Client: The target is a sulfurtransferase TusA family protein from the Terrabacteria group: MTGPSAPAAVLDNRSAPCAIGLIRAAERVRALAPGQELEVLSRDRFAPYEVPLWAERDGHALLAQERTGLWPRRYWRFRIRRG

The starting binder is a nanobody, numbered sequentially along its chain: QVQLQESGGGLVQAGGSLRLSCAASGNILSIRHEGWYRQAPGKERELVAGIDSDGDTVYADSVKGRFTISRDNAKNTVYLQMNSLKPEDTAVYYCAVVGRSRSSGGIWRKYWGQGTQVTVSS

Modelled complex:
């Protein structure tokens, strides 16, 4: 019953700078119910450091973080559970 | 469980240097990103420097050219060399990692150290 599930929302920040992407993530996660998941996509080199910091600061959980996509257009994928 | 221990903080005069260390211990399966963050009184915690598993580094603009992050993989230890320190560098410095452990069931999680105070006097 607890296998991988699709996130409730996907936010594609791959064309946004990290600061703008975090504003968008905060807005989008507020539309979710606690326990629901937001997937955030980013290419910003600061994202692996800033997305987890933002999530913890705002009371959310980082469930997964991975580098994916094909070279040279690799990107980060984060799964965040609203707290 | 993963534990992080910072050391190397203290009081230093402006223009001086300090070297922070962060040793990771516990049942660590892998570490992906290691970083130093800092929090001054009344301010939000901010990224100072980061290093990934490929050795690629990032730095906040305010510390570029003065701070250097490095890693000793054999010791599971990350360092922050801080040169040309300024009073505005005064903060509690935290190390953090995004990693996996047996106790996390192999799930990537962020782990924080307890912090070490750095005070730069004029």
């Amino acid at each position: 019953m607890t296998g991988p599930s699709a996130p409730a929302a996907v936010l594609d920040n791959r064309s946004a700078p990290c600061a703008i992407g975090l504003i968008r993530a905060a807005e989008r996660v507020r539309a979710l119910a606690p326990g629901q998941e937001l997937e955030v996509l980013s290419r910003d080199r600061f994202a692996p450091y800033e997305v987890p910091l933002w999530a913890e600061r705002d009371g959310h959980a980082l469930l997964a973080q991975e580098r994916t996509g094909l070279w040279p257009r690799r990107y980060w994928r984060f799964r965040i559970r609203r707290g | 469980q993963v534990q992080l221990q910072e050391s190397g903080g203290g009081l230093v005069q402006a223009g001086g240097s300090l070297r922070l260390s962060c040793a990771a211990s516990g049942n660590i399966l892998s570490i992906r990103h290691e970083g130093w963050y800092r929090q001054a009184p009344g301010k939000e915690r901010e990224l100072v420097a980061g290093i990934d598993s490929d050795g690629d580094t990032v730095y906040a603009d305010s510390v570029k050219g003065r701070f250097t992050i490095s890693r000793d993989n054999a010791k599971n230890t990350v360092y922050l060399q801080m040169n040309s320190l300024k009073p505005e560098d005064t903060a509690v410095y935290y190390c953090a990692v995004v990693g996996r452990s047996r106790s996390s069931g192999g799930i990537w999680r962020k782990y924080w150290g307890q912090g070490t105070q750095v005070t730069v006097s004029s």

Consultant: All structures and binding effects here are computed estimates, untested by experiment.

Client: With Y59V and S101E, does the binder attach to the target better?

Consultant: No, the prediction is about as before. In the binder's CDR2, Y59 and V59 both just graze target F46, and CDR3 position 101 makes no lasting contact either way. The starting design remains the parent.

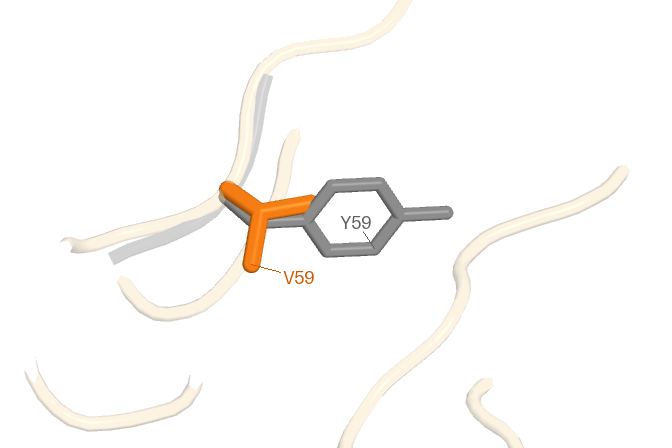
Y59V, with no target residue near enough to draw; close-ups show old side chains in gray, new ones in orange and target residues in blue. Here and below, any dashes link polar atoms that lie close in one sampled model; the discussion ignores those that don't recur across predictions.

Client: Is the V98I mutant predicted to bind more strongly?

Consultant: No, it appears comparable. V98 in CDR3 brushes target P48, P52, L62 and Q65. The larger isoleucine settles against P52, but that seems insufficient here, so the parent stays.

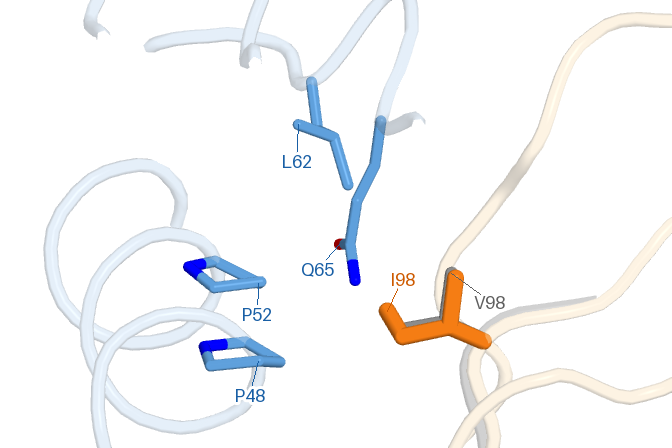
V98I with target P48, P52, L62 and Q65.

Client: Tell me whether Y59V alone affects binding.

Consultant: It doesn't appear to in the model. Valine skims target F46 as tyrosine does, suggesting that the aromatic ring contributes little. It is not adopted here.

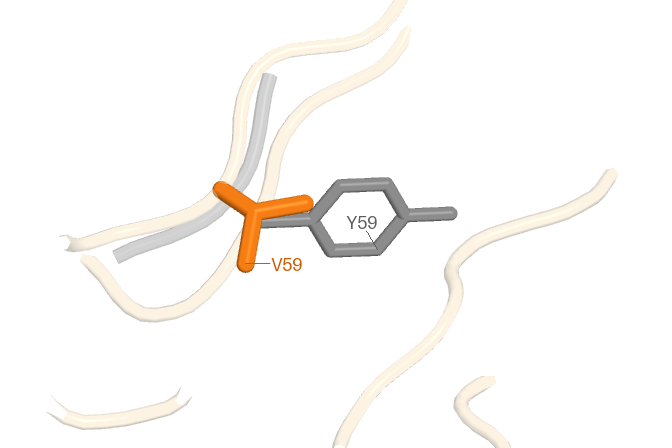
Y59V, with no target residue close enough to show.

Client: Do I51Y and V58Q sacrifice binding strength?

Consultant: Yes, predicted strength falls sharply, and no reliable bound arrangement emerges. In the parent's CDR2, the I51 backbone hydrogen-bonds to target Y49, while V58 rests against target R45, F46 and Y49. A bulky tyrosine could distort that segment, or polar glutamine could suit the aromatic patch poorly. Their effects cannot be separated, and both are dropped.

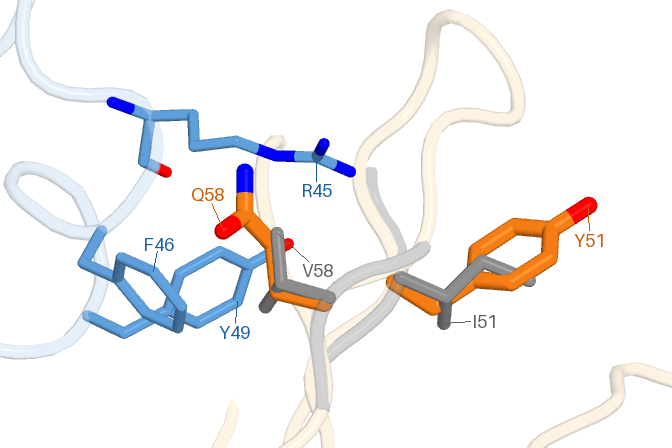
I51Y and V58Q laid onto the parent's pose, with target R45, F46 and Y49.

Client: Explain briefly how W108F changes binding.

Consultant: It leaves predicted binding as is. W108 in CDR3 lies loosely beside target L62, L63 and Q65, and phenylalanine still grazes the latter two. With such light contact, ring size seems to matter little. The parent keeps tryptophan.

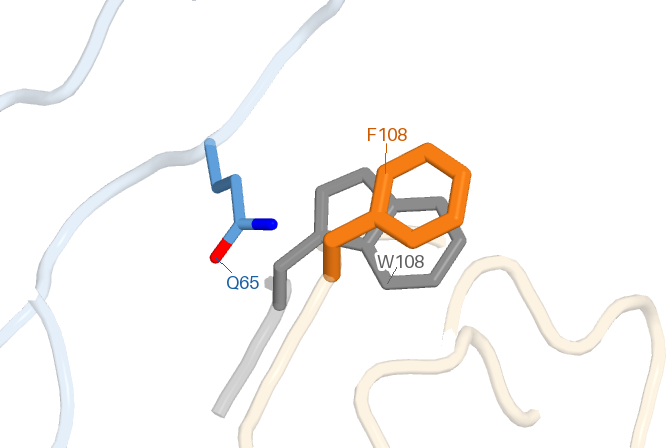
W108F with target Q65.

Client: Relative to the parent, would R32G with E34K raise or lower binding?

Consultant: Neither, going by the prediction. In CDR1, R32 hydrogen-bonds to the backbone of target Q65 and leans on target W76, and glycine gives that up. Binder position 34 only brushes target Y49 with either charge. R32's contacts look dispensable, though neither mutation is kept.

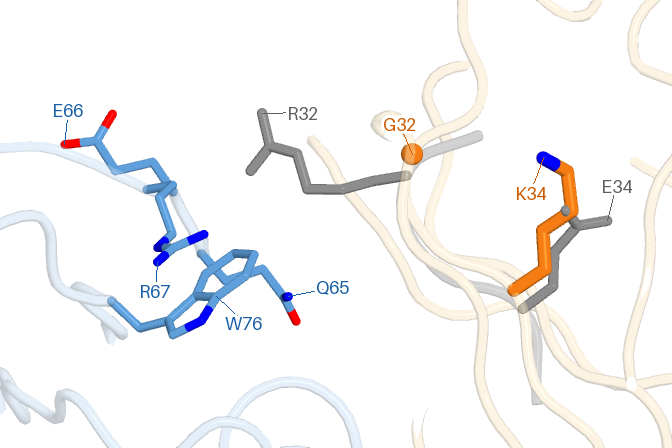
R32G and E34K with target Q65, E66, R67 and W76.

Client: Does the binder attach better after T57I and V98N?

Consultant: No, it is modelled to attach about as before. CDR2 position 57 loses its backbone hydrogen bond to target R45. N98 meets target P52 and hydrogen-bonds to target Q65. Binder H33 loses its own bond to Q65, while binder R32 moves against that residue. Gains and losses may cancel, and the parent stands.

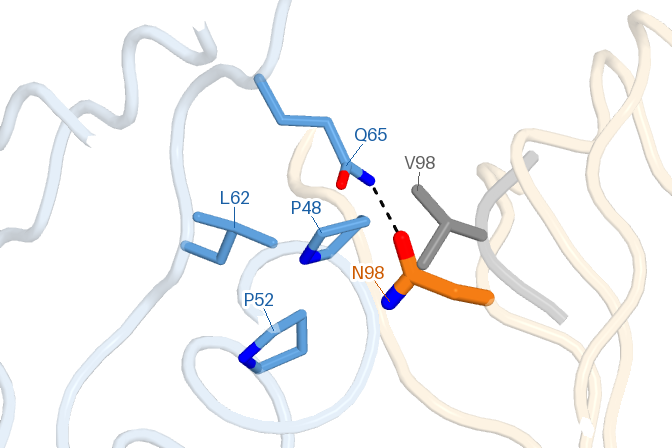
V98N with target P48, P52, L62 and Q65.

Client: Is the mutant with R32N and Y59G predicted to bind more strongly?

Consultant: No, it appears comparable. N32 retains only a faint touch on target Q65 and W76, and G59 still grazes target F46. This again suggests that neither original side chain is essential. Nothing carries forward.

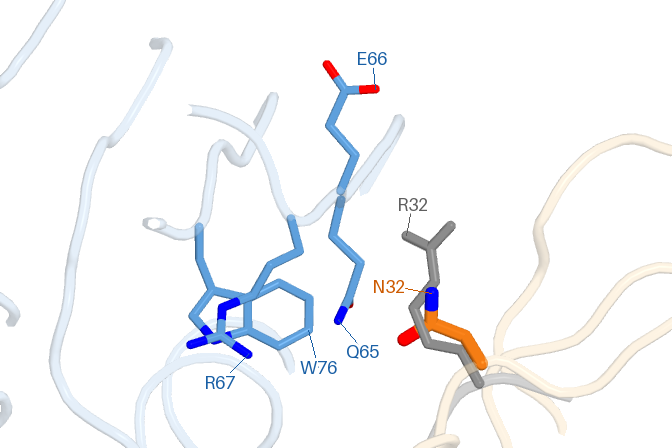
R32N with target Q65, E66, R67 and W76.

Client: Tell me whether K110R affects binding.

Consultant: It seems to: predicted binding improves. K110 in CDR3 rests on target P52, whereas arginine also reaches L53 and E56 along the same helix. No salt bridge to E56 appears, so broader packing is the likelier explanation. This mutant becomes the parent.

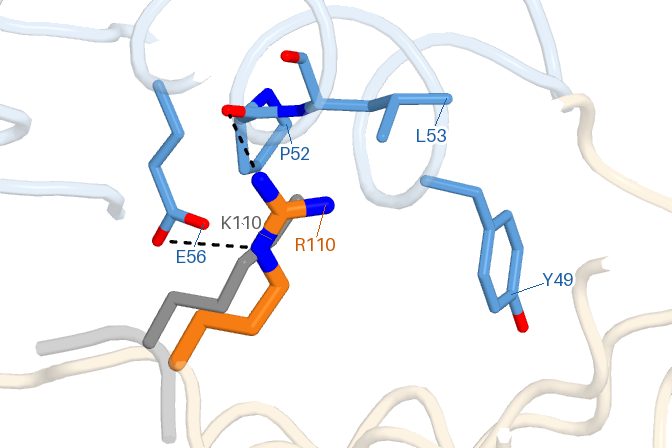
K110R with target Y49, P52, L53 and E56.

Client: Does G50L sacrifice binding strength?

Consultant: Yes, heavily in the prediction, which no longer finds a dependable pose. G50 in CDR2 sits lightly against target Y49, just before binder I51 and D52, whose backbones hydrogen-bond to that tyrosine. Glycine probably leaves room that a leucine side chain would block. G50 stays.

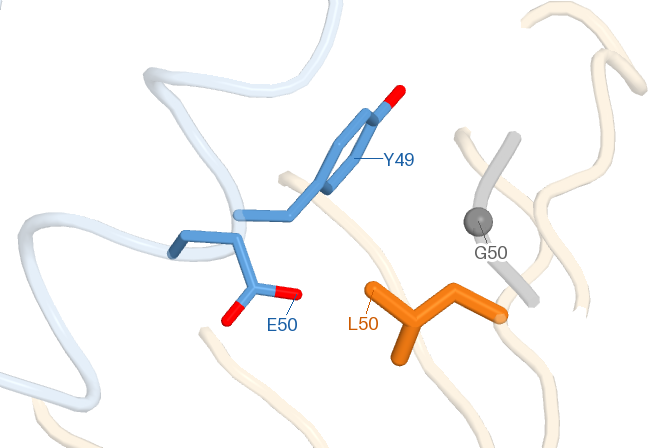
G50L with target Y49 and E50.

Client: How do Y59V and R110I together change binding?

Consultant: They boost predicted binding. I110 gives up arginine's contact with target E56 but keeps P52 and L53, nonpolar residues that should suit a branched hydrocarbon. V59 still only skims target F46, and binder R32 and W108 gain packing against target Q65. Since Y59V alone was neutral earlier, I110 is the likelier contributor. Both enter the parent.

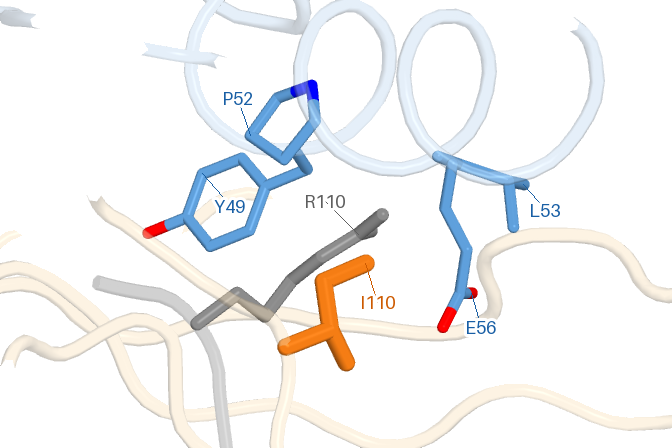
R110I with target Y49, P52, L53 and E56.

Client: Would I107F be expected to raise or lower binding?

Consultant: Neither, most likely. Both side chains at this CDR3 position lie against L63 on a target strand, so either hydrophobic shape seems adequate. The mutant gains a hydrogen bond from binder H33 to target Q65 without evident benefit. The parent keeps I107.

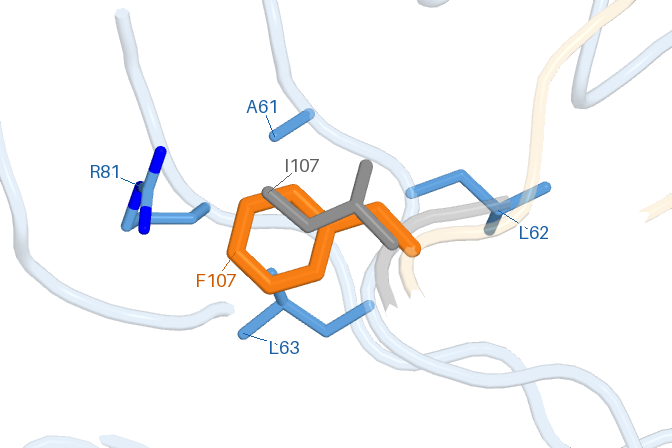
I107F with target A61, L62, L63 and R81.

Client: Does the binder attach better with D52T and G106Y?

Consultant: No, it is predicted to attach less well. T52 loses the backbone hydrogen bond that D52 makes to target Y49. In CDR3, G106 brushes target L63, but tyrosine finds no stable contact. Binder H33 gains its bond to target Q65, yet the mutant still falls behind. The lost Y49 bond is a plausible cause, though replacing flexible glycine could also matter. Both are discarded.

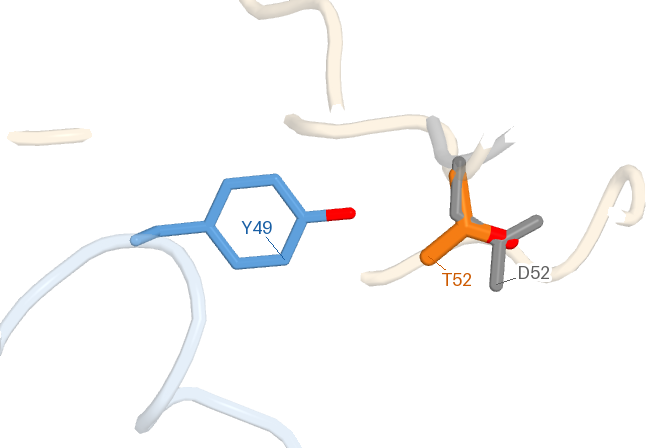
D52T with target Y49.

Client: Is the mutant with S101E and R102D predicted to bind more strongly?

Consultant: Yes, it appears to. Neither CDR3 position holds a lasting target contact before or after, and binder R32 even loses its hold on target Q65 and W76, so contacts do not explain the gain. The added negative charge might alter the loop's shape or its long-range electrostatics, but that is conjecture. Both mutations join the parent.

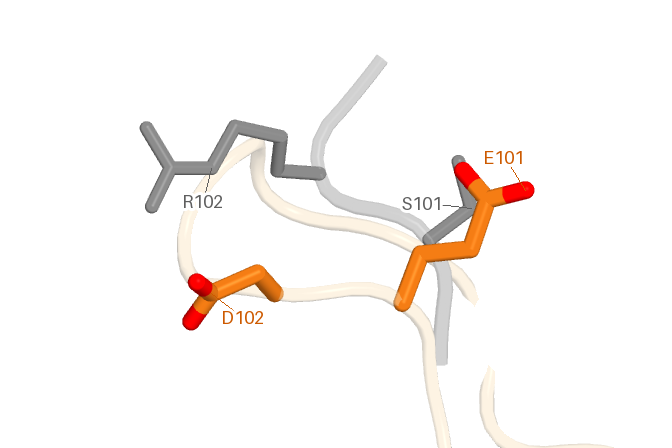
S101E and R102D, with no target residue near enough to draw.

Client: Tell me whether G50V with W108Y affects binding.

Consultant: It seems to: predicted binding weakens greatly, with no trustworthy pose. In this parent, W108 forms a backbone-to-backbone hydrogen bond with target L62 and nestles against L62, A64 and Q65, which tyrosine might do less well. Valine at binder position 50 may crowd target Y49, as suspected for leucine. G50L's result points toward position 50, but either mutation could contribute. Neither is retained.

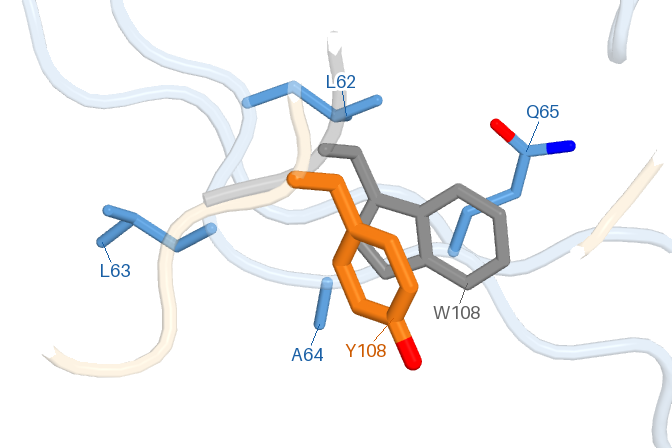
W108Y with target L62, L63, A64 and Q65.

Client: On this parent, does V98I sacrifice binding strength?

Consultant: No, predicted strength improves. V98 now rests on target P52, and isoleucine's extra carbon extends the contact to target Y49. The same mutation was neutral in the starting design, where it did not pack against Y49. The intervening mutations may have shifted CDR3 enough to make the added bulk useful. I98 goes into the parent.

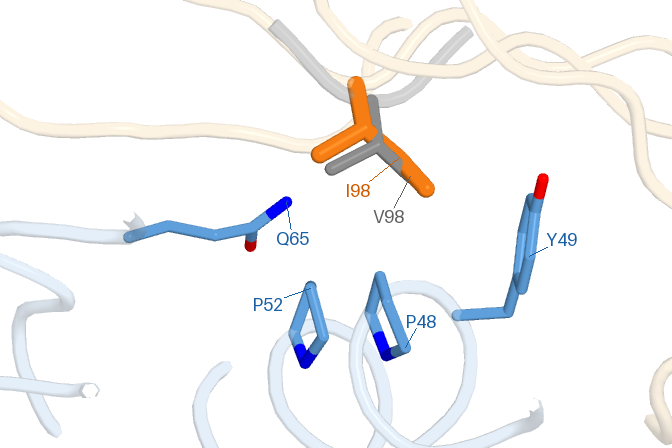
V98I with target P48, Y49, P52 and Q65.

Client: How do the reversions E101S and I110R change binding?

Consultant: They erode predicted binding severely. Binder position 101 remains out of contact. R110 keeps target P52 and L53 and adds a hydrogen bond to the backbone of target Y49, but binder Y37 loses its own bond to that backbone. Binder I98 also loses its packing on Y49, and binder E44 its packing on target R57. Arginine, helpful in place of lysine, may now disturb its neighbors, although E101S could share the blame. The parent is unchanged.

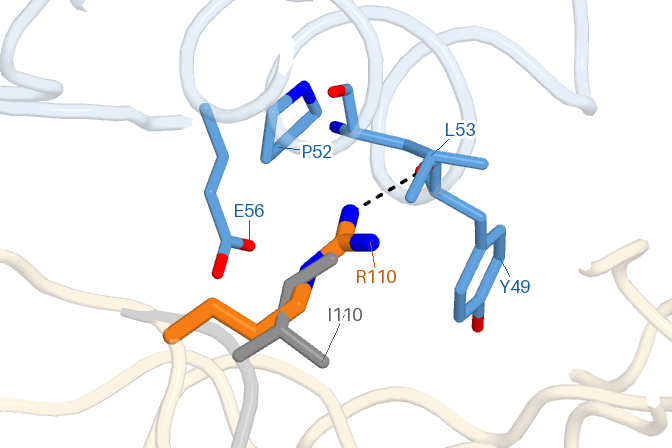
I110R with target Y49, P52, L53 and E56.

Client: Would G106H with I110D be expected to raise or lower binding?

Consultant: Lower it, most likely by a wide margin, and the model yields no convincing pose. Aspartate would put a short, charged side chain where I110 covers target P52 and L53, close to the like-charged target E56. Histidine also replaces the glycine beside target L63, so the loss cannot be assigned to one mutation. Both are rejected.

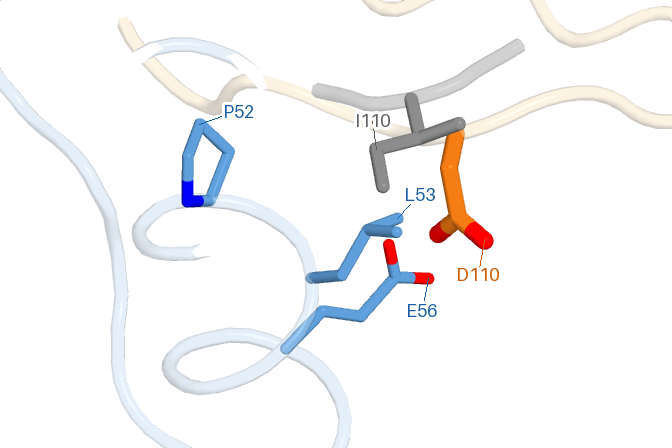
I110D with target P52, L53 and E56.

Client: Which design comes out best overall?

Consultant: The one carrying Y59V, V98I, S101E, R102D and K110I. It is predicted to bind far better than the start, with a confidently modelled interface: QVQLQESGGGLVQAGGSLRLSCAASGNILSIRHEGWYRQAPGKERELVAGIDSDGDTVVADSVKGRFTISRDNAKNTVYLQMNSLKPEDTAVYYCAVIGREDSSGGIWRIYWGQGTQVTVSS

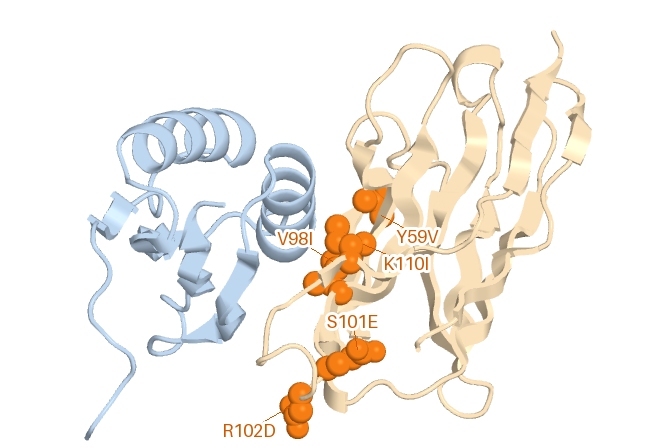
The final complex, with the target pale blue, the binder pale orange and side chains that differ from the start as orange spheres.

Client: What does this target want from a binder?

Consultant: The predictions favor close, largely nonpolar packing around the target helix bearing Y49, P52 and L53. Isoleucines at binder positions 98 and 110 cover that patch, with the benefit of I98 depending on its surroundings. Binder L47 and V58 supply hydrophobic side chains for target F46 and Y49, and binder H33 lies against target P48, Y49 and W76 while hydrogen-bonding to Q65.

Polar contacts frame this packing. The backbones of binder I51 and D52 bond to target Y49, and that of binder T57 to target R45. In the binder's framework, Y37 bonds to the backbone of target Y49, W112 meets target L53 and E56, and E44 forms a salt bridge with target R57. Binder W108 lines the target strand at L62, A64 and Q65. Apart from T57, replaced in a neutral pair, the framework and CDR2 anchors look safest left alone.

The predictions also favor glycine at binder position 50 and the acidic pair at 101 and 102, the latter for unclear reasons, while positions 32 and 59 look tolerant. The clearest thing to avoid is bulk at 50. Charge at 110 in the improved design, larger residues at 106, and I51Y, V58Q, D52T and W108Y all warrant caution, although those losses arise only in paired mutations.